# Side-chain replacements in a nanobody against a lipocalin-like protein

The target is a lipocalin-like domain-containing protein from *Acuticoccus sediminis*.

Target sequence: MTGAFATQDRFIGRWVCELSLSEFTPDGFKSHGIDQHFSMIADADGVLTAEGTETSPAGKDPFEITGRWRVEYRPQGPLFVADGTKETLRGGVPWGFGAFEVAEGTLYSAKVTANEQTGSLSSRTSFDCQRSR

Starting nanobody, numbered sequentially: QVQLVESGGGLVQAGGSLRLSCAASGSISNILVTGWYRQAPGKQRELVAAISSDGNTYYADSVKGRFTISRDNAKNTVYLQMNSLKPGDTAVYYCNLRVAVGAFVKSYWGQGTQVTVSS

Here is the predicted structure of the unmutated complex.
């Protein structure tokens, strides 16, 4: 499929990204978030690698990601999907996200998840990536 | 894996006090929020108090001025001091720990501890 092939090629390359994760209530409570600043490479074979720094209340820690990427097609357009393992000084954990190309060279997604049991505490996760070359 | 154990519940007369404890064990990193929820029979579970890893606090309007949440990081333990208790505070109280795992939030719950406030 010519369109699927061309769309996948658009995501190949290096991206500079920021992931932010925090929790909040409507009345102004806000947790100190977790912020991941990293560069990632999505290669032609579907391999994803990344490295960067995570900022949290405990400080700044280096991390690396190894995994895979692919394109999933949605009514809104092609979705960049990445899944892998984030390795930190404290060990490896699952890592992943999906994001749309909202402008040439810009991947973005944001999601708010409410706690169904109370609805008072919600979490927000956002990804914002810019192609660097 | 994280395990949470609540303690300190019980039967108390109106106007009395209780101190709940939530001790966390296991591998714990990247804590976002620790909170206390309560659920009375037939009602929705509600967030009563929460404390962020950097010390910001939240209280539901129904408990402000009467309840205090605090944390002892050396013991991985969060406390809920409950003063001026009312019969309407009767509920099972649950500790909840929310941590960042990769790009996700993972939520751990304790087994619950009963608080019963008699008039």
């Amino acid at each position: 499929m010519t369109g699927a092939f061309a769309t996948q090629d658009r995501f190949i390359g290096r991206w500079v990204c920021e992931l932010s994760l925090s929790e909040f209530t409507p009345d102004g409570f806000k947790s100190h978030g977790i912020d991941q600043h990293f560069s990632m490479i999505a290669d032609a074979d579907g391999v994803l690698t990344a490295e960067g720094t995570e900022t949290s209340p405990a400080g700044k820690d280096p991390f690396e990601i190894t995994g895979r990427w692919r394109v999933e097609y949605r009514p809104q357009g092609p979705l960049f999907v990445a899944d892998g393992t984030k390795e930190t000084l404290r060990g490896g954990v699952p890592w992943g996200f999906g994001a749309f190309e909202v402008a040439e060279g810009t991947l973005y997604s944001a999601k708010v998840t409410a706690n169904e049991q109370t609805g008072s505490l919600s979490s927000r996760t956002s990804f914002d990536c810019q192609r660097s070359r | 894996q994280v395990q949470l154990v609540e303690s300190g519940g019980g039967l108390v007369q109106a106007g009395g006090s209780l101190r709940l404890s939530c001790a966390a064990s296991g591998s714990i990193s990247n804590i976002l929020v620790t909170g206390w929820y309560r659920q009375a029979p037939g009602k929705q579970r509600e967030l009563v108090a929460a404390i962020s890893s950097d010390g910001n606090t939240y209280y539901a309007d129904s408990v402000k001025g009467r309840f205090t949440i605090s944390r002892d990081n050396a013991k991985n333990t969060v406390y809920l001091q409950m003063n001026s208790l009312k019969p309407g505070d009767t509920a099972v109280y649950y500790c909840n720990l929310r941590v960042a795992v990769g790009a996700f939030v993972k939520s751990y719950w304790g087994q619950g501890t009963q608080v019963t406030v008699s008039s």

All structures here are computer models, and every effect on binding is predicted from them rather than measured.

## 1. Binder positions 29 and 104

The first round puts phenylalanine in place of Ser29, a CDR1 residue without a steady partner, and methionine in place of Phe104, which rests on target Trp95 from CDR3. The pair comes out ahead in the prediction and becomes the baseline. Phe29 lies against target Arg90, while Met104 only grazes target Leu21. The new aromatic contact may outweigh the lost one, but neither replacement is tested alone.

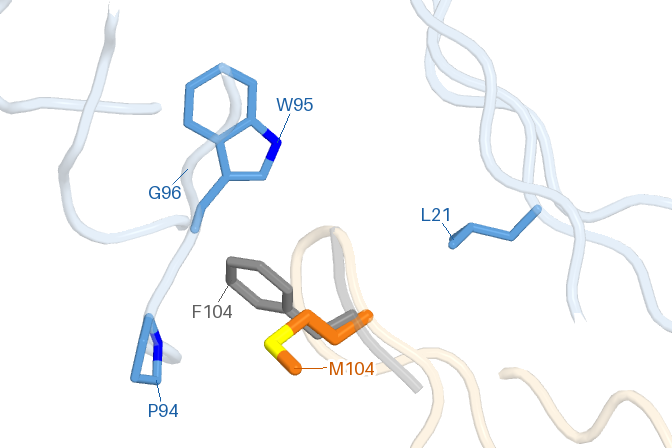
Methionine (orange) in place of binder Phe104 (gray), near target Leu21 and Trp95 (blue). Each close-up shows one of several predicted models, with close polar atoms joined by dashes; the text goes by what most predictions agree on, which may be fewer bonds.

## 2. Binder positions 29 and 31

Tyrosine goes in place of Phe29, beside target Arg90, and methionine in place of Ile31, which brushes target Ile34. By the model, this variant is far less likely to bind. Tyr29 keeps its partner, but Met31 finds none, and the nanobody shifts, breaking Asn30's hydrogen bond to target Glu54. Either replacement could be responsible.

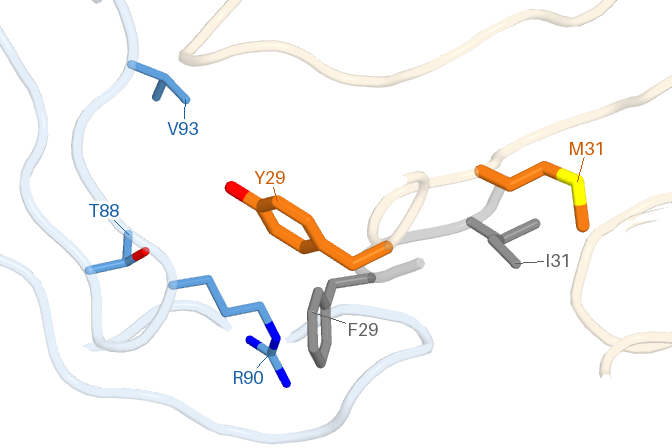
Binder Tyr29 and Met31, with target Thr88, Arg90 and Val93.

## 3. Binder positions 57 and 102

Isoleucine stands in place of Thr57, at the fringe of target Phe29, and asparagine in place of Gly102, whose backbone hydrogen-bonds to target Gln36. Together they are predicted to be harmful. Ile57 remains peripheral, while Asn102 meets target Trp95 and loses the backbone bond, making it the likelier cause.

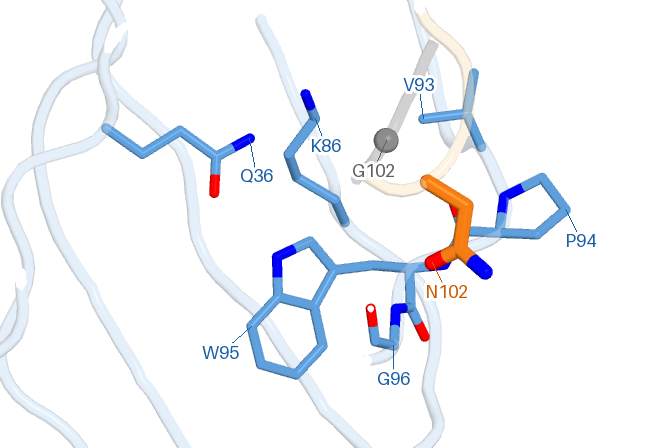
Asparagine at binder position 102, near target Gln36 and Trp95.

## 4. Binder position 32

This round places glycine at Leu32, a CDR1 residue nestled against target Glu23 and Ile34. The predicted effect is strongly deleterious. No reliable binding arrangement emerges, probably because removing the side chain empties a central hydrophobic contact and loosens the loop.

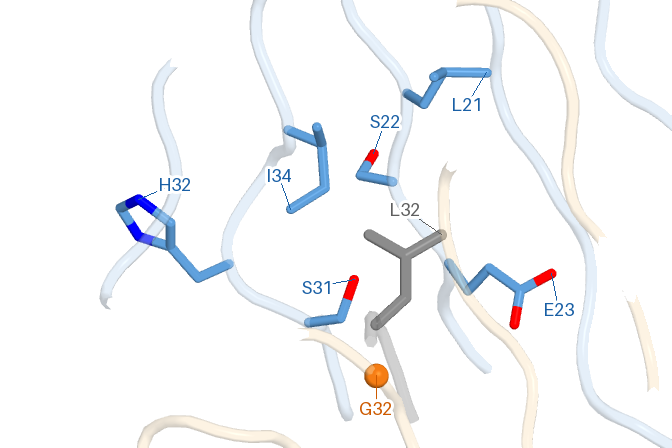
Glycine at binder position 32, overlaid on the baseline pose near target Glu23 and Ile34.

## 5. Binder position 102

Threonine is tried in place of Gly102, the backbone partner of target Gln36. It comes out far behind in the prediction. Thr102 touches target Pro94 and Trp95, but the Gln36 bond disappears, as does binder Val101's contact with target Val93. As with asparagine, a side chain here seems to displace the CDR3 tip.

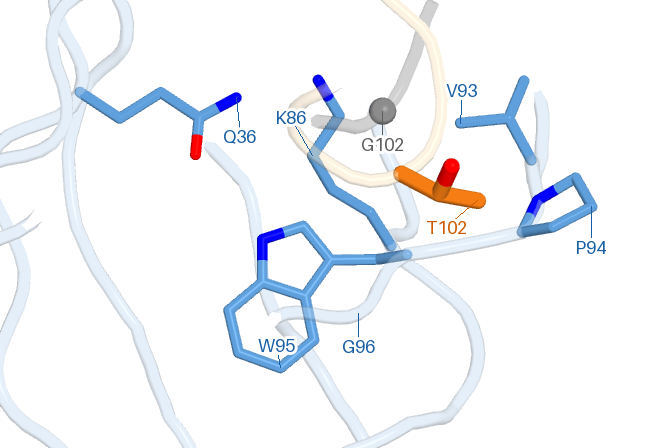
Threonine at binder position 102, near target Gln36, Pro94 and Trp95.

## 6. Binder position 32

With histidine in place of Leu32, a polar ring replaces the hydrocarbon facing target Glu23 and Ile34. Binding becomes much less likely, by the model. The histidine keeps both partners and hydrogen-bonds to target Ser31, yet binder Asn30 and Arg98 lose their bonds to target Glu54 and Ser123. Its shape may disturb the surrounding fit.

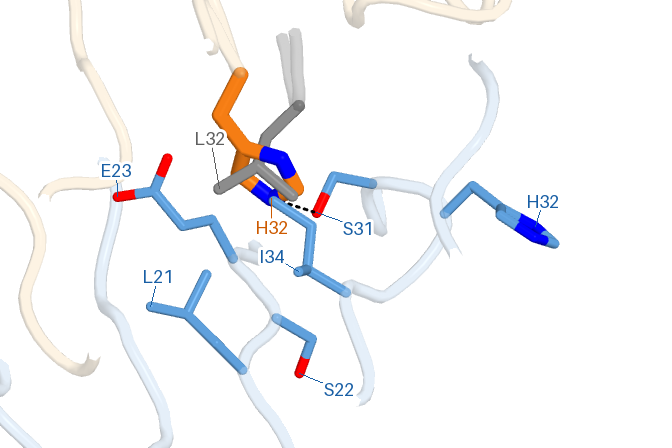
Histidine at binder position 32, among target Glu23, Ser31 and Ile34.

## 7. Binder position 54

Serine goes in place of Asp54, which leans on target His32 from CDR2. This is predicted to be very harmful. Serine makes no lasting contact, the nanobody moves, and framework Tyr37 separates from target Thr118. Aspartate's reach and charge may help hold CDR2 against the histidine.

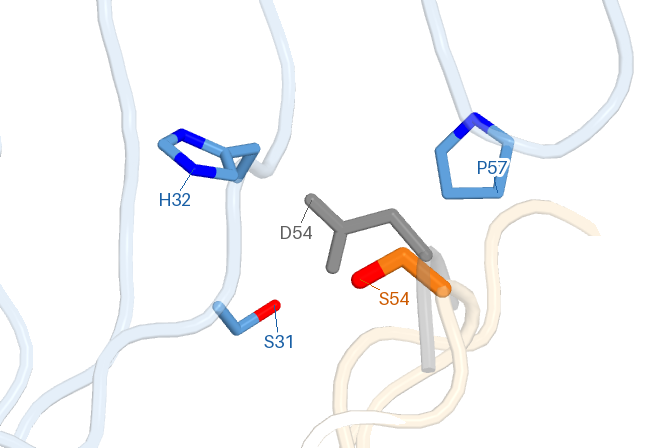
Serine at binder position 54, near target Ser31, His32 and Pro57.

## 8. Binder position 105

Histidine is put in place of Val105, a CDR3 residue that only skims target Leu21, Glu23 and Ser123. The replacement is predicted to be beneficial and joins the baseline. His105 settles against target Leu21, Ser22 and Ser123, and hydrogen-bonds to target Glu23, Thr125 and the Arg124 backbone. A longer side chain that both donates and accepts hydrogen bonds appears to suit these largely polar strands.

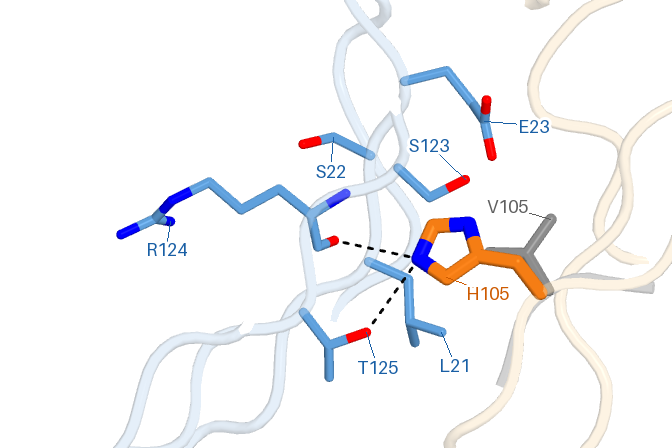
Histidine at binder position 105, with target Glu23, Arg124 and Thr125.

## 9. Binder position 30

Lysine is introduced in place of Asn30, which touches target Ile34 and hydrogen-bonds to target Glu54. The variant falls far behind in the prediction. The model cannot place it with confidence; although lysine could in principle pair with glutamate, it may be too long for this site.

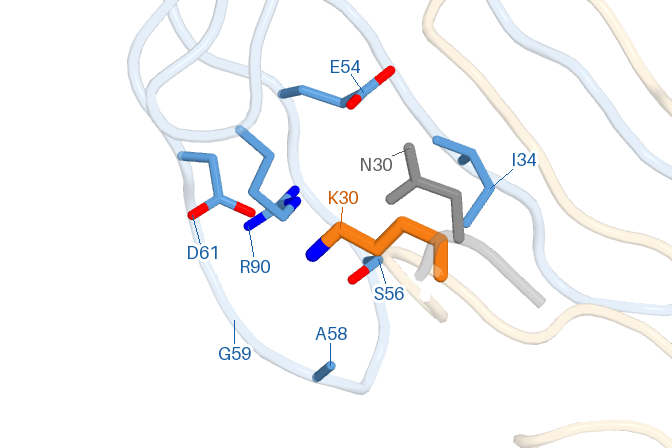
Lysine at binder position 30, overlaid on the baseline pose near target Ile34 and Glu54.

## 10. Binder positions 29 and 32

Valine goes in place of Phe29, against target Arg90, and asparagine in place of Leu32, against target Glu23, Gly33 and Ile34. The combination is predicted to be highly deleterious. Val29 still reaches the arginine. Asn32 hydrogen-bonds to target Glu23 and Ser31 but leaves Ile34, and binder His105 loses its own Glu23 bond. Competition for that glutamate may contribute, though the replacements cannot be separated.

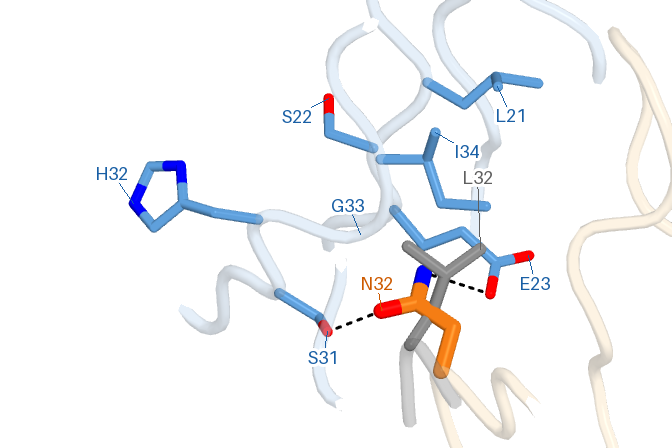
Asparagine at binder position 32, near target Glu23, Ser31 and Ile34.

## 11. Binder positions 54 and 58

This round has glutamine in place of Asp54, beside target His32, and phenylalanine in place of Tyr58, which covers target Thr25, Asp27 and Phe29. The model makes binding far less likely. It finds no dependable pose, so contacts cannot show whether the lost charge or the lost hydroxyl matters more.

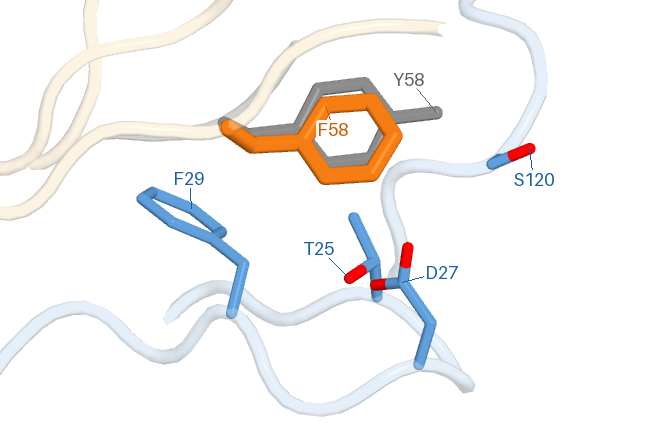
Phenylalanine at binder position 58, overlaid on the baseline pose near target Thr25, Asp27 and Phe29.

## 12. Binder position 50

Tyrosine is set in place of Ala50, a CDR2 residue just within reach of target Phe29. The prediction is one of severe harm. No convincing complex forms, suggesting that the gap beside this target loop cannot hold a large ring.

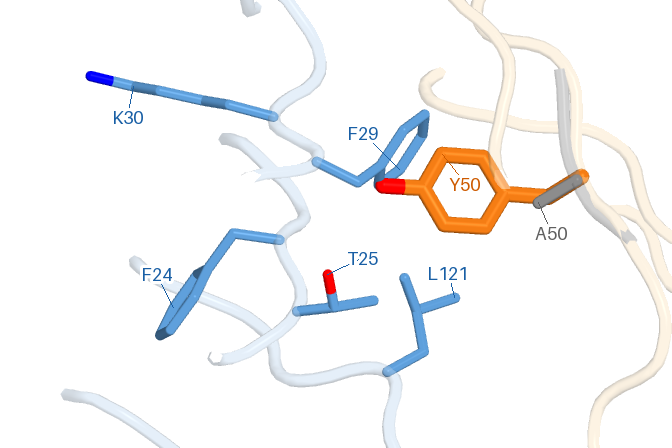
Tyrosine at binder position 50, overlaid on the baseline pose near target Phe29.

## 13. Binder positions 54 and 105

Glutamate goes in place of Asp54, next to target His32, and valine in place of His105, which bonds to target Glu23, Arg124 and Thr125. The pair comes out behind in the prediction. The glutamate keeps contact with target His32 and bonds to its backbone, whereas Val105 touches target Leu21 and Glu23 without hydrogen bonding. Undoing round 8 could explain the decline, leaving glutamate's own effect uncertain.

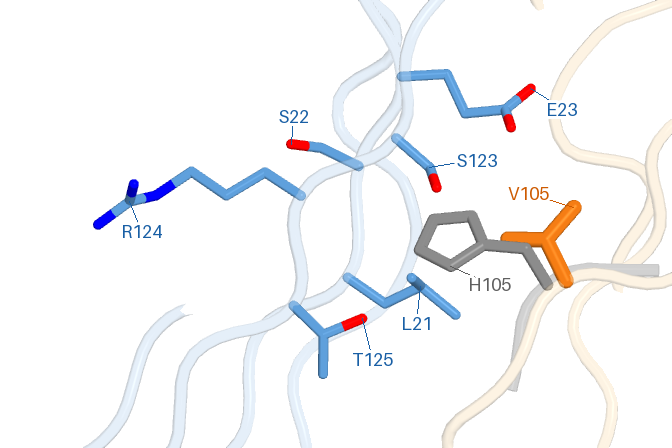
Valine at binder position 105, near target Leu21, Glu23 and Thr125.

## 14. Binder positions 52 and 58

Methionine stands in place of Ser52, which meets target Phe29 and Ser31, and phenylalanine in place of Tyr58, over target Thr25, Asp27 and Phe29. These replacements are predicted to be strongly deleterious. Both new residues touch target Thr25 but lose target Phe29, as does binder Val33. Methionine's bulk may push that ring away, although the missing hydroxyl could also matter.

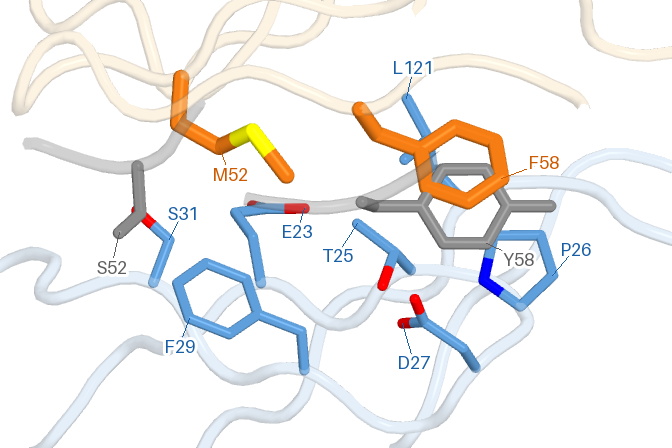
Binder Met52 and Phe58, with target Thr25, Asp27, Phe29 and Ser31.

## 15. Binder position 56

Glutamate is tried in place of Asn56, which lies on target Phe29 and hydrogen-bonds to the target's Lys30 backbone. The change is predicted to be neutral, and the baseline stays. Glu56 keeps the ring contact without the bond, while binder Asp54 gains a hydrogen bond to target His32, perhaps compensating.

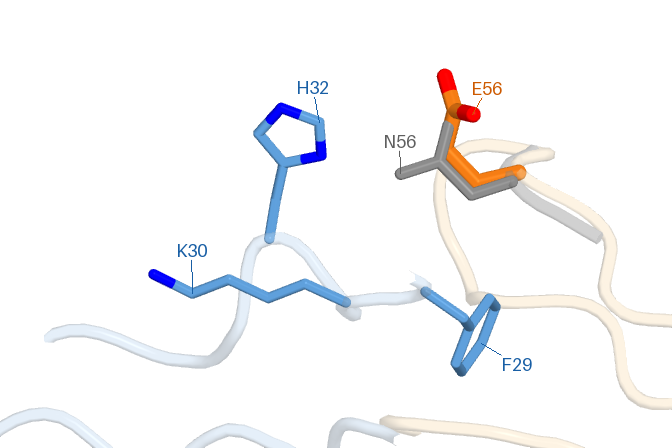
Glutamate at binder position 56, near target Phe29, Lys30 and His32.

## 16. Binder positions 32 and 101

Phenylalanine goes in place of Leu32, against target Glu23, Gly33 and Ile34, and alanine in place of Val101, against target Val93. By the model, this design is much less likely to bind. Its position on the target is unresolved; crowding in CDR1 and lost hydrophobic contact in CDR3 are both plausible causes.

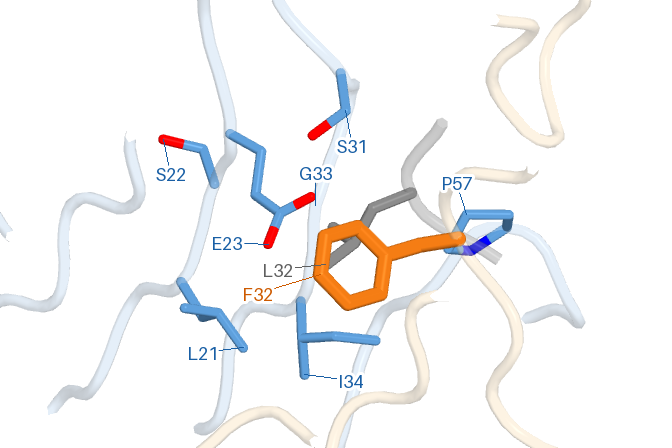
Phenylalanine at binder position 32, overlaid on the baseline pose near target Glu23 and Ile34.

## 17. Binder positions 30 and 32

Glycine is put in place of Asn30, the partner of target Glu54, and tyrosine in place of Leu32; both original residues touch target Ile34. The variant comes out far behind in the prediction. It yields no trustworthy pose, and either the missing amide or the bulky ring could be the reason.

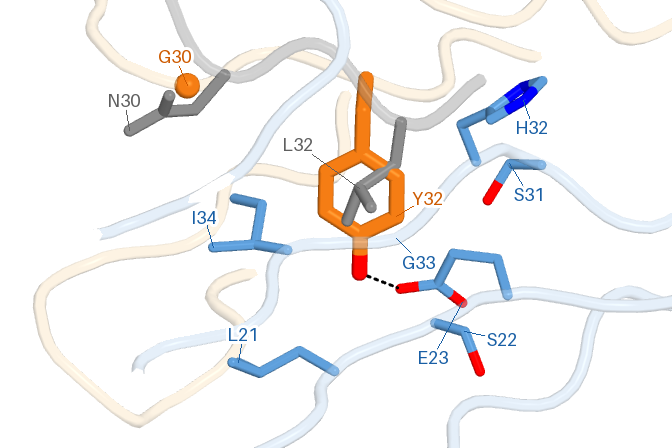
Binder Gly30 and Tyr32, overlaid on the baseline pose near target Glu23 and Ile34.

## What the target asks of a binder

The best design is that of round 8, carrying Phe29, Met104 and His105, with a confidently predicted interface.

Final sequence: QVQLVESGGGLVQAGGSLRLSCAASGSIFNILVTGWYRQAPGKQRELVAAISSDGNTYYADSVKGRFTISRDNAKNTVYLQMNSLKPGDTAVYYCNLRVAVGAMHKSYWGQGTQVTVSS

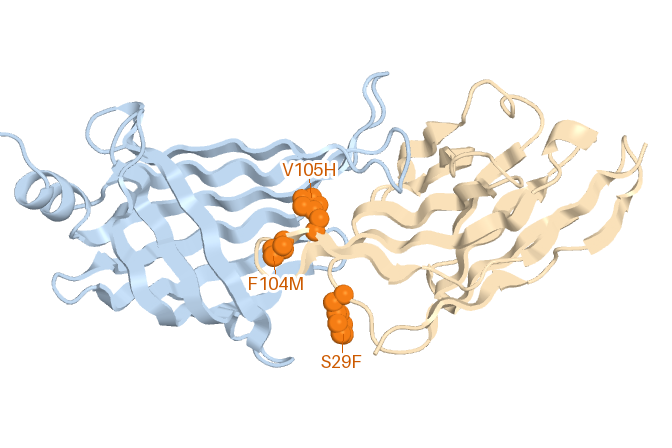
The final complex, with the target pale blue, the binder pale orange and the changed side chains as orange spheres.

The predictions favor leucine at binder position 32 and a short amide at 30, both against target Ile34, with the amide bonding to target Glu54. They favor glycine at 102, preserving the backbone bond to target Gln36, and histidine at 105, bridging target Glu23, Arg124 and Thr125. Binder Arg98 also forms a salt bridge with that glutamate, though it is never varied.

In CDR2, the model prefers aspartate to serine at 54, facing target His32, and a small residue at 50, while 56 accepts asparagine or glutamate. Binder Phe29 on target Arg90, and binder Ser52 and Tyr58 around target Phe29, are reasonable to retain, although the evidence comes only from paired replacements.

The predictions argue against extra bulk at binder positions 30, 50 and 102, and against making 32 tiny, polar or aromatic. New contacts seem to count for little when they displace the hydrogen bonds already holding the nanobody in place.